Fitting a nanobody to a CCHC-type domain-containing protein

How can a binder grip a surface where acidic and basic side chains lie among amides, exposed backbone and a few hydrophobic groups? Polar groups that give up water need new partners, and everything must fit without crowding. That is the problem posed by this site on a CCHC-type domain-containing protein from Paralvinella palmiformis. All structures and outcomes here come from a prediction model rather than measurement, so real binding may differ.

The target sequence: MRTALSSNVQGVSNRMTRTPSSAVRTDPDRIRKTKDIRSRTLMLKLDPAGKPYSRLDVVLALANTALFKENFENLECLGPLSRNAEWYVTLKDDESKLKLINEVIKVNGKLGHFLPAGVSEYRARIHWLPRWIDNNSLWETLQSYKEIEVKQITSDKSTINFNPSINLKHTYIGPRSVIITTDKIENIPHIIKIKDPIFGEEREALVTVPHTPPLCLRCKGTGHVRAECGTPYCTACRQYSHRM

The starting nanobody: QVQLVESGGGLVQAGGSLRLSCAASGRTFRDFSFGWFRQAPGKEREIVGAIGRLGANIYYADSVRGRVTISRDYAQNTVYLQMNSLKPEDTAVYYCAATERGLYPQGAGESFFDYWGQGTQVTVSS

Computed backbone of the complex, before any changes:
């Protein structure tokens, strides 16, 4: 697997002098330059199944876009992140960035797409939702979280196909799968409150993101081991009022 | 509670390009989704495109897809509409609109937006 890290970006020696207190001053021109470069930068999200991606693999795929089909004059920087499936693409101006951001490219037979720098997609599941809570109600509830955008909500179906008589592939199972875009995973709430559109009751729904520390429902901290029951309760908090 | 001021309109030849700007003030820029609308004489106002609070959800109307690009600059609190390959049919007053709601991926109509600018005229001559 190709390393995503560049040996040229291991740190800045000698450019920082240890300064005590709040006397460390940030150069306004340096701040402006950094914001400008970041504003012109996209993150290319590639499918991990197509790894390893070489720089040439990515360049050849970029050459198929309208922006780069004739030349690469507008490309300022192209480099991998620590995970080879994520690459920063810095364009020389905002217009070039805007021409690229909506492209879908193919690299090693897999699709890739672009996001503004610092913004990532997360696949979340929302649990404890009865069938009659529709996905539009969920969209409206999620609007109150200003630091996220929701790209997709789908209703999960069973994968049970034991034999022809016990086949539940068309049966909804309750959770909704949600694609959420945000710049920090902490912006994704662990618990949301949804008003029942028919009965007016407010109810809580658990939001989980795979490979992240779960919420402990008793102490409201994160990092406790999730329960393995058929309901999404936190067994580490031992809430005896909930069904396992 | 947010004020929107469009600029950059004017007269341009068919096939030309024009960049409109929408400066936002009064409330936190990052909390808003923005839309560009246009109204030709005698016609209903129609969406041109929209951009979400995070810049990740972007919508373009079919009539302009491939010819326009919407962007936002969080440092300057400004939304842009770049229009290329302009046609006489693009002649209209262009409006910037804003809402505190997150943009739906399939777009939005006029009622989705709460705040409106006064518009800027774009005229495309043959």
């Amino acid at each position: 697997m190709r390393t995503a890290l560049s040996s040229n970006v291991q740190g800045v020696s000698n450019r920082m002098t240890r300064t005590p207190s709040s006397a460390v001053r940030t150069d306004p021109d340096r701040i402006r330059k950094t914001k400008d470069i970041r504003s012109r930068t996209l993150m290319l999200k590639l499918d991990p199944a197509g790894k390893p991606y070489s720089r040439l693999d990515v360049v050849l795929a970029l050459a198929n876009t309208a922006l780069f089909k004739e030349n690469f004059e507008n490309l300022e920087c192209l480099g991998p992140l620590s995970r080879n499936a994520e690459w920063y693409v810095t364009l020389k101006d905002d217009e070039s960035k805007l021409k690229l951001i909506n492209e879908v490219i193919k690299v090693n037979g897999k699709l890739g797409h672009f996001l503004p720098a610092g913004v990532s997609e997360y696949r979340a599941r929302i649990h404890w939702l009865p069938r009659w809570i529709d996905n539009n109600s969920l969209w409206e509830t999620l609007q109150s979280y200003k630091e996220i955008e929701v790209k997709q909500i789908t209703s999960d179906k069973s994968t049970i196909n034991f034999n022809p008589s016990i086949n539940l592939k068309h049966t909804y199972i309750g959770p909704r799968s949600v694609i959420i875009t945000t710049d920090k995973i902490e912006n994704i709430p662990h618990i949301i409150k949804i008003k029942d559109p028919i009965f007016g009751e407010e109810r809580e729904a658990l939001v989980t993101v795979p490979h992240t520390p779960p919420l402990c429902l008793r102490c409201k901290g994160t990092g406790h081991v999730r329960a393995e029951c058929g309901t999404p309760y936190c067994t580490a908090c031992r809430q005896y009022s909930h069904r396992m | 509670q947010v004020q929107l001021v469009e600029s950059g309109g004017g007269l341009v030849q068919a096939g030309g390009s024009l960049r409109l700007s929408c400066a936002a003030s009064g409330r936190t820029f990052r909390d808003f989704s923005f839309g560009w609308f246009r109204q030709a004489p005698g016609k209903e106002r129609e969406i041109v495109g929209a951009i979400g609070r995070l810049g990740a959800n972007i919508y373009y109307a079919d009539s302009v897809r491939g010819r326009v690009t919407i962007s936002r600059d969080y440092a300057q609190n400004t939304v842009y509409l770049q229009m290329n390959s302009l046609k006489p049919e693009d002649t209209a007053v262009y409006y910037c609109a804003a809402t505190e709601r997150g943009l739906y991926p399939q777009g939005a109509g006029e009622s989705f937006f709460d705040y409106w600018g006064q518009g800027t005229q774009v005229t495309v001559s043959s």

Numbering is sequential along each chain, with no antibody scheme. Mutations are always in the binder, and each mutant is compared with the baseline, the best design so far. Initially, the binder's CDR2 loop lies along the target strand containing E149, while CDR3 meets the helix bearing W139, E140 and Q143.

What does R101Y in CDR3 do? The mutant is less likely to bind, by the model. Arginine forms a salt bridge with target E140, which neutral tyrosine cannot reproduce. No reliable pose emerges, so the lost charge pairing is only a possible cause.

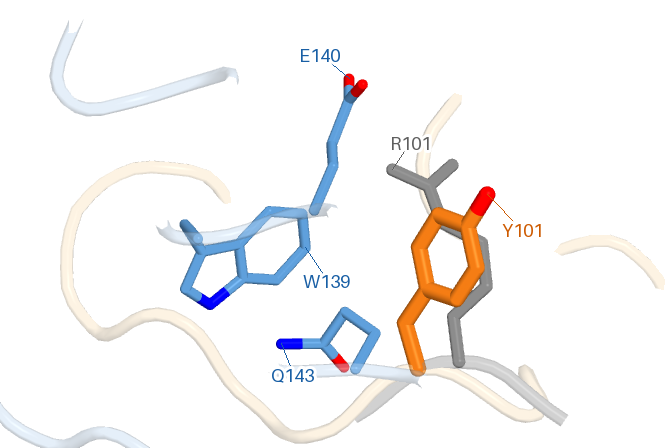
R101Y is shown near target W139, E140 and Q143, with the old side chain gray, the new one orange and target residues blue. Each close-up shows one of several predicted models, with close polar atoms joined by dashes; some don't hold up in repeat predictions, and the text doesn't count them.

How do G55L in CDR2 and P105R in CDR3 fare together? The pair is inferior by the score. Binder G55 grazes target I101, P116 and E149, while P105 rests against target W139 and K151. Both replacements add bulk, and the model cannot place the mutant with confidence. Either could be responsible.

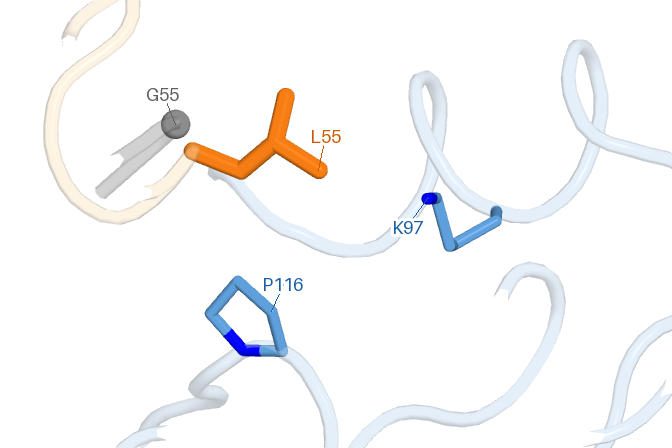
G55L is shown with target K97 and P116.

What if R101S is combined with L103R? By the model, binding becomes less likely. Serine gives up the salt bridge to target E140, while arginine replaces a CDR3 leucine that only brushes target E149. A new charge pair might seem possible there, but no dependable pose appears, and the two effects cannot be separated.

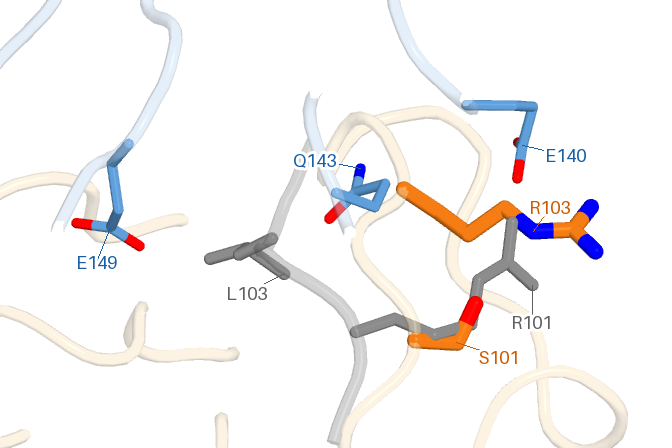
L103R and R101S are laid onto the earlier pose, with target E140, Q143 and E149.

What happens with G55V alone? The score rates it inferior. Glycine's light contact with target I101, P116 and E149 gives way to an uncertain placement of the binder. As with leucine, a side chain may crowd this spot or restrict a backbone shape that glycine allows.

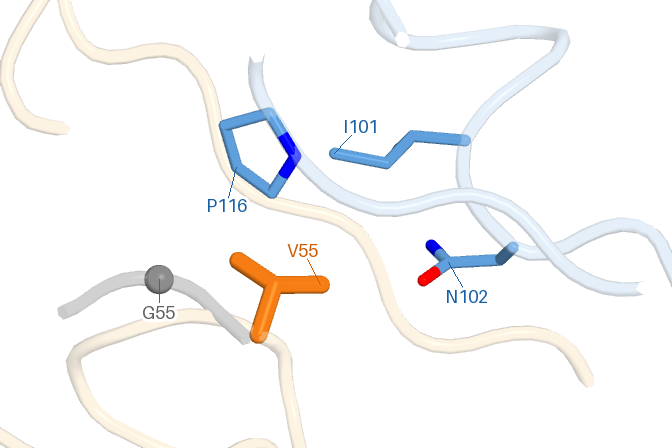
G55V is shown with target I101, N102 and P116.

What follows from Y104N in CDR3? This mutant is more likely to bind, by the model, and becomes the baseline. Tyrosine packs against target W139 and hydrogen-bonds to E140, whereas asparagine keeps only the packing. Elsewhere, binder L103 gains a backbone hydrogen bond to target E149, though L54 stops packing on that residue. A slimmer polar side chain may let the loop settle differently.

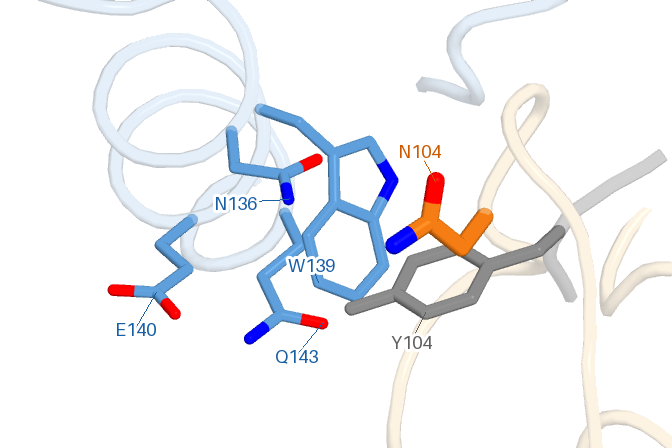
Y104N is shown with target N136, W139, E140 and Q143.

And N104R at the same position? It is superior by the score and is carried forward. Like asparagine, arginine lies against target W139, but it also packs on Q143 and hydrogen-bonds to N136 and Q143. Its flexible stem and polar tip seem suited to an aromatic ring flanked by amides. In CDR2, binder A56 gains packing on target P116 and a backbone hydrogen bond to K151.

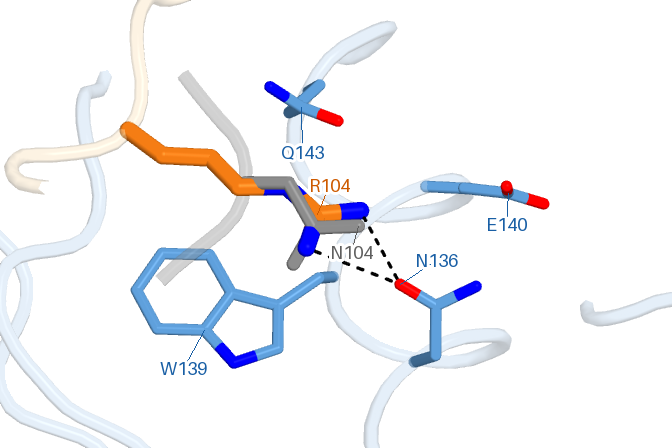
N104R is shown with target N136, W139, E140 and Q143.

How does S33L in CDR1 compare? The model makes it far less likely to bind. Serine only skims target E149, and with leucine no convincing pose is found. A larger hydrophobic group may be hard to accommodate beside that carboxylate.

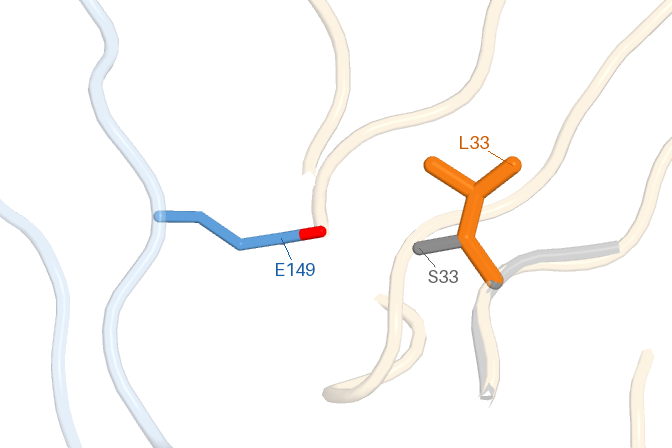
S33L is laid onto the earlier pose, with target E149.

What is the effect of Q106D in CDR3? The result is inferior by the score. Glutamine lightly touches target W139, while the shorter, acidic aspartate makes no consistent contact. Binder R104 also loses its hydrogen bond to target Q143, and A56 leaves P116, suggesting that a peripheral residue can influence how both loops sit.

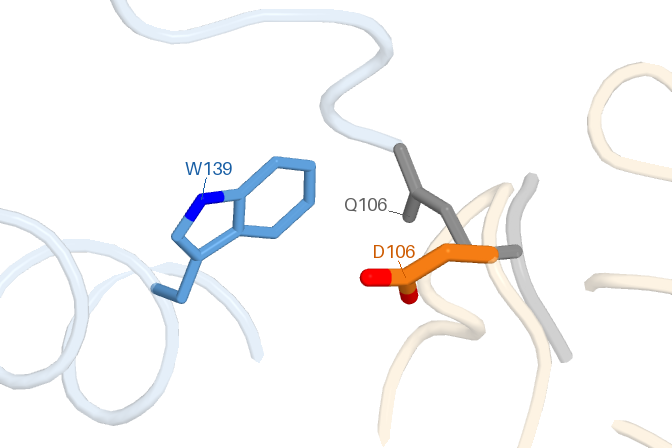
Q106D is shown with target W139.

What does G102S change in CDR3? Binding is much less likely, by the model. Glycine makes two hydrogen bonds with target Q143, and serine loses the one joining backbone to backbone. Binder R104 also lets go of Q143. Both R101 and R104 gain salt bridges to target E140, yet these apparently cannot replace the close fit that glycine permits.

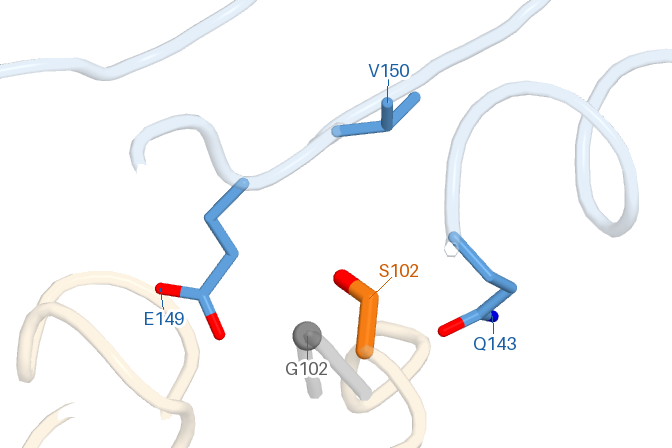
G102S is shown with target Q143, E149 and V150.

Where does G52L in CDR2 leave the design? It is far inferior by the score. This glycine makes only glancing contact with target E149, and the leucine mutant has no trustworthy pose. Faint contact need not mean spare room, and crowding is a plausible explanation.

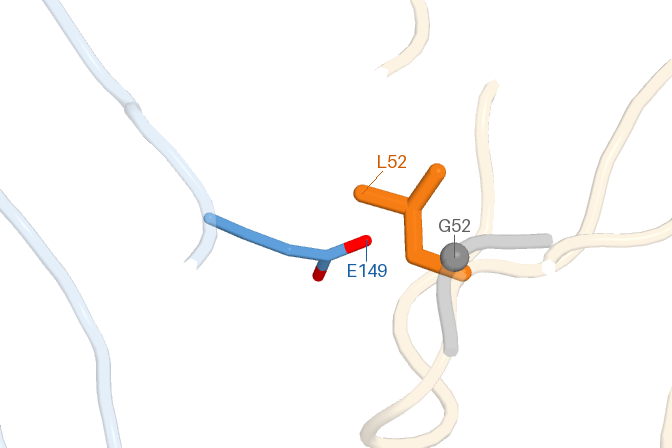
G52L is laid onto the earlier pose, with target E149.

What about R104I? By the model, the mutant is much less likely to bind. Arginine's hydrogen bonds to target N136 and Q143 and its packing on W139 and Q143 disappear, and isoleucine finds no stable partner. Binder A56, N57 and G102 lose backbone hydrogen bonds too. Hydrophobic bulk alone appears a poor match here.

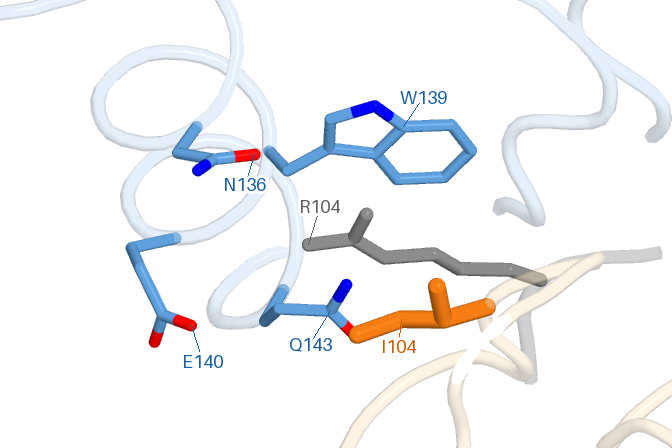
R104I is shown with target N136, W139, E140 and Q143.

How does R101N turn out? The score finds it far inferior. In this baseline, binder R101 packs against target Q143. Asparagine packs on W139 instead, the pose shifts, and binder A56 and N57 lose backbone hydrogen bonds to the target strand. Given the tyrosine and serine results as well, arginine's combination of reach and charge may help position the loop.

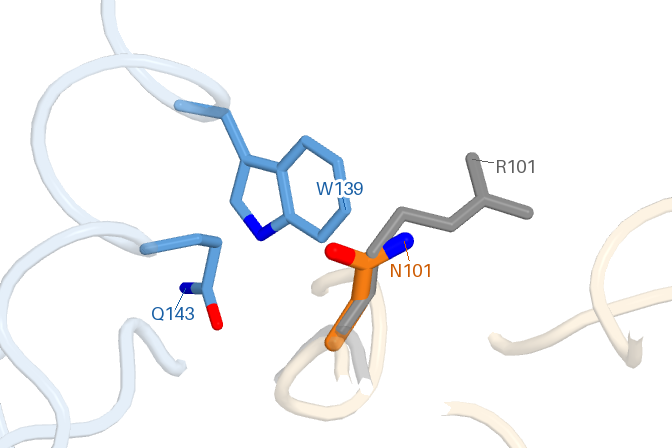
R101N is shown with target W139 and Q143, the old binder laid onto the new pose.

What comes of P105V? It is far less likely to bind, by the model. Proline nestles against target W139 and K151, but the valine mutant cannot be placed reliably. Neither valine nor the earlier arginine shares proline's ring, which may hold CDR3 in shape as well as packing.

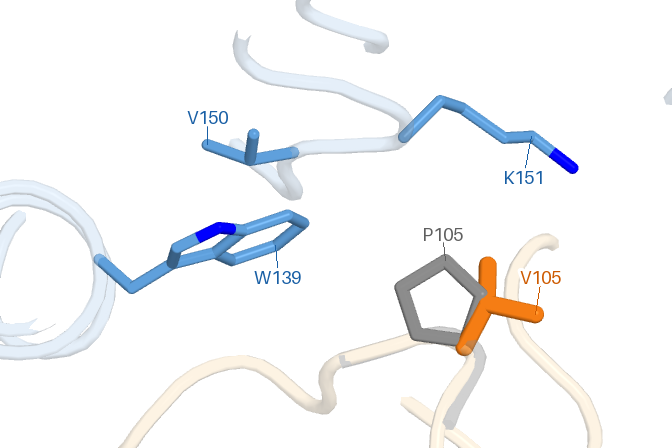
P105V is laid onto the earlier pose, with target W139, V150 and K151.

How do G55F and R104T perform together? By the score, they are greatly inferior. Phenylalanine adds a ring where glycine grazes target I101, P116 and E149, and threonine removes the arginine that reaches N136, W139 and Q143. The pose is uncertain, and neither mutation can be singled out.

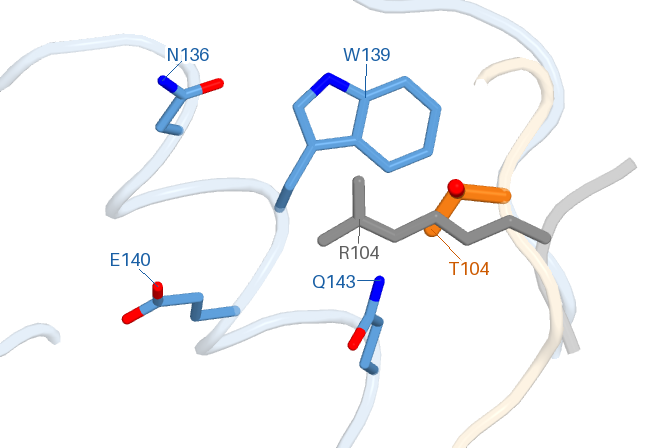
R104T is shown with target N136, W139, E140 and Q143.

What do L54F and N57L do in CDR2? Together they make binding more likely, by the model, and both are kept. Binder L54 packs on target I148 and E149, while phenylalanine extends this to V119, E147, T181, T182 and D183. At binder position 57, leucine keeps asparagine's packing on target E149 but loses the hydrogen bonds to E149 and the V150 backbone. Broader packing may outweigh those losses, although neither mutation is tested alone.

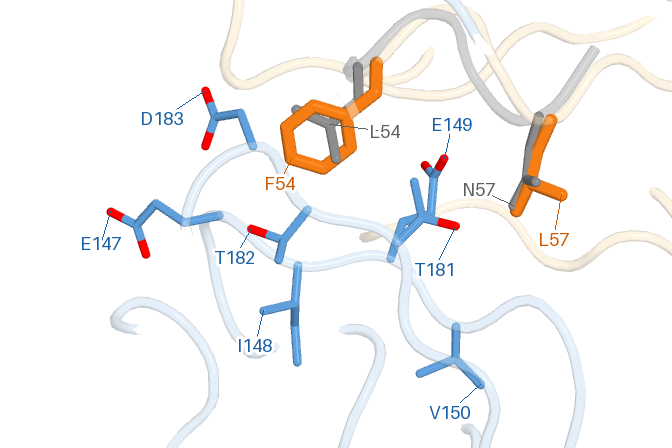
L54F and N57L are shown with target E147, I148, E149, V150, T181, T182 and D183.

That mutant is the best overall, differing from the start by L54F, N57L and Y104R. It is far superior to the start by the score, and its predicted interface is moderately confident.

The final sequence: QVQLVESGGGLVQAGGSLRLSCAASGRTFRDFSFGWFRQAPGKEREIVGAIGRFGALIYYADSVRGRVTISRDYAQNTVYLQMNSLKPEDTAVYYCAATERGLRPQGAGESFFDYWGQGTQVTVSS

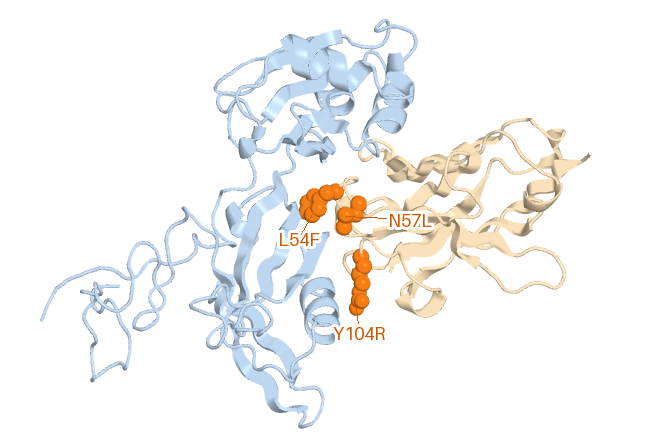
The final complex shows the target in pale blue, the binder in pale orange and side chains that differ from the start as orange spheres.

The predictions favor a binder that holds both the target's strand and its neighboring helix. On the strand side, binder R53 hydrogen-bonds to the backbone of target Y145 and I148, the backbones of R53 and L103 bond to E149, and E100 pairs with K146. An aromatic ring at binder position 54, together with leucine at 57, supplies broad packing. Binder A56 rests on target P116, and framework T69 and S71 on L98.

On the helix side, the model prefers arginine at binder position 104 to span target N136, W139 and Q143, arginine at 101 and glycine at 102 against Q143, and proline at 105 against W139 and K151. It disfavors added bulk at binder positions 33, 52, 55 and 102, aspartate at 106, isoleucine at 104, and giving up close backbone contact for extra salt bridges.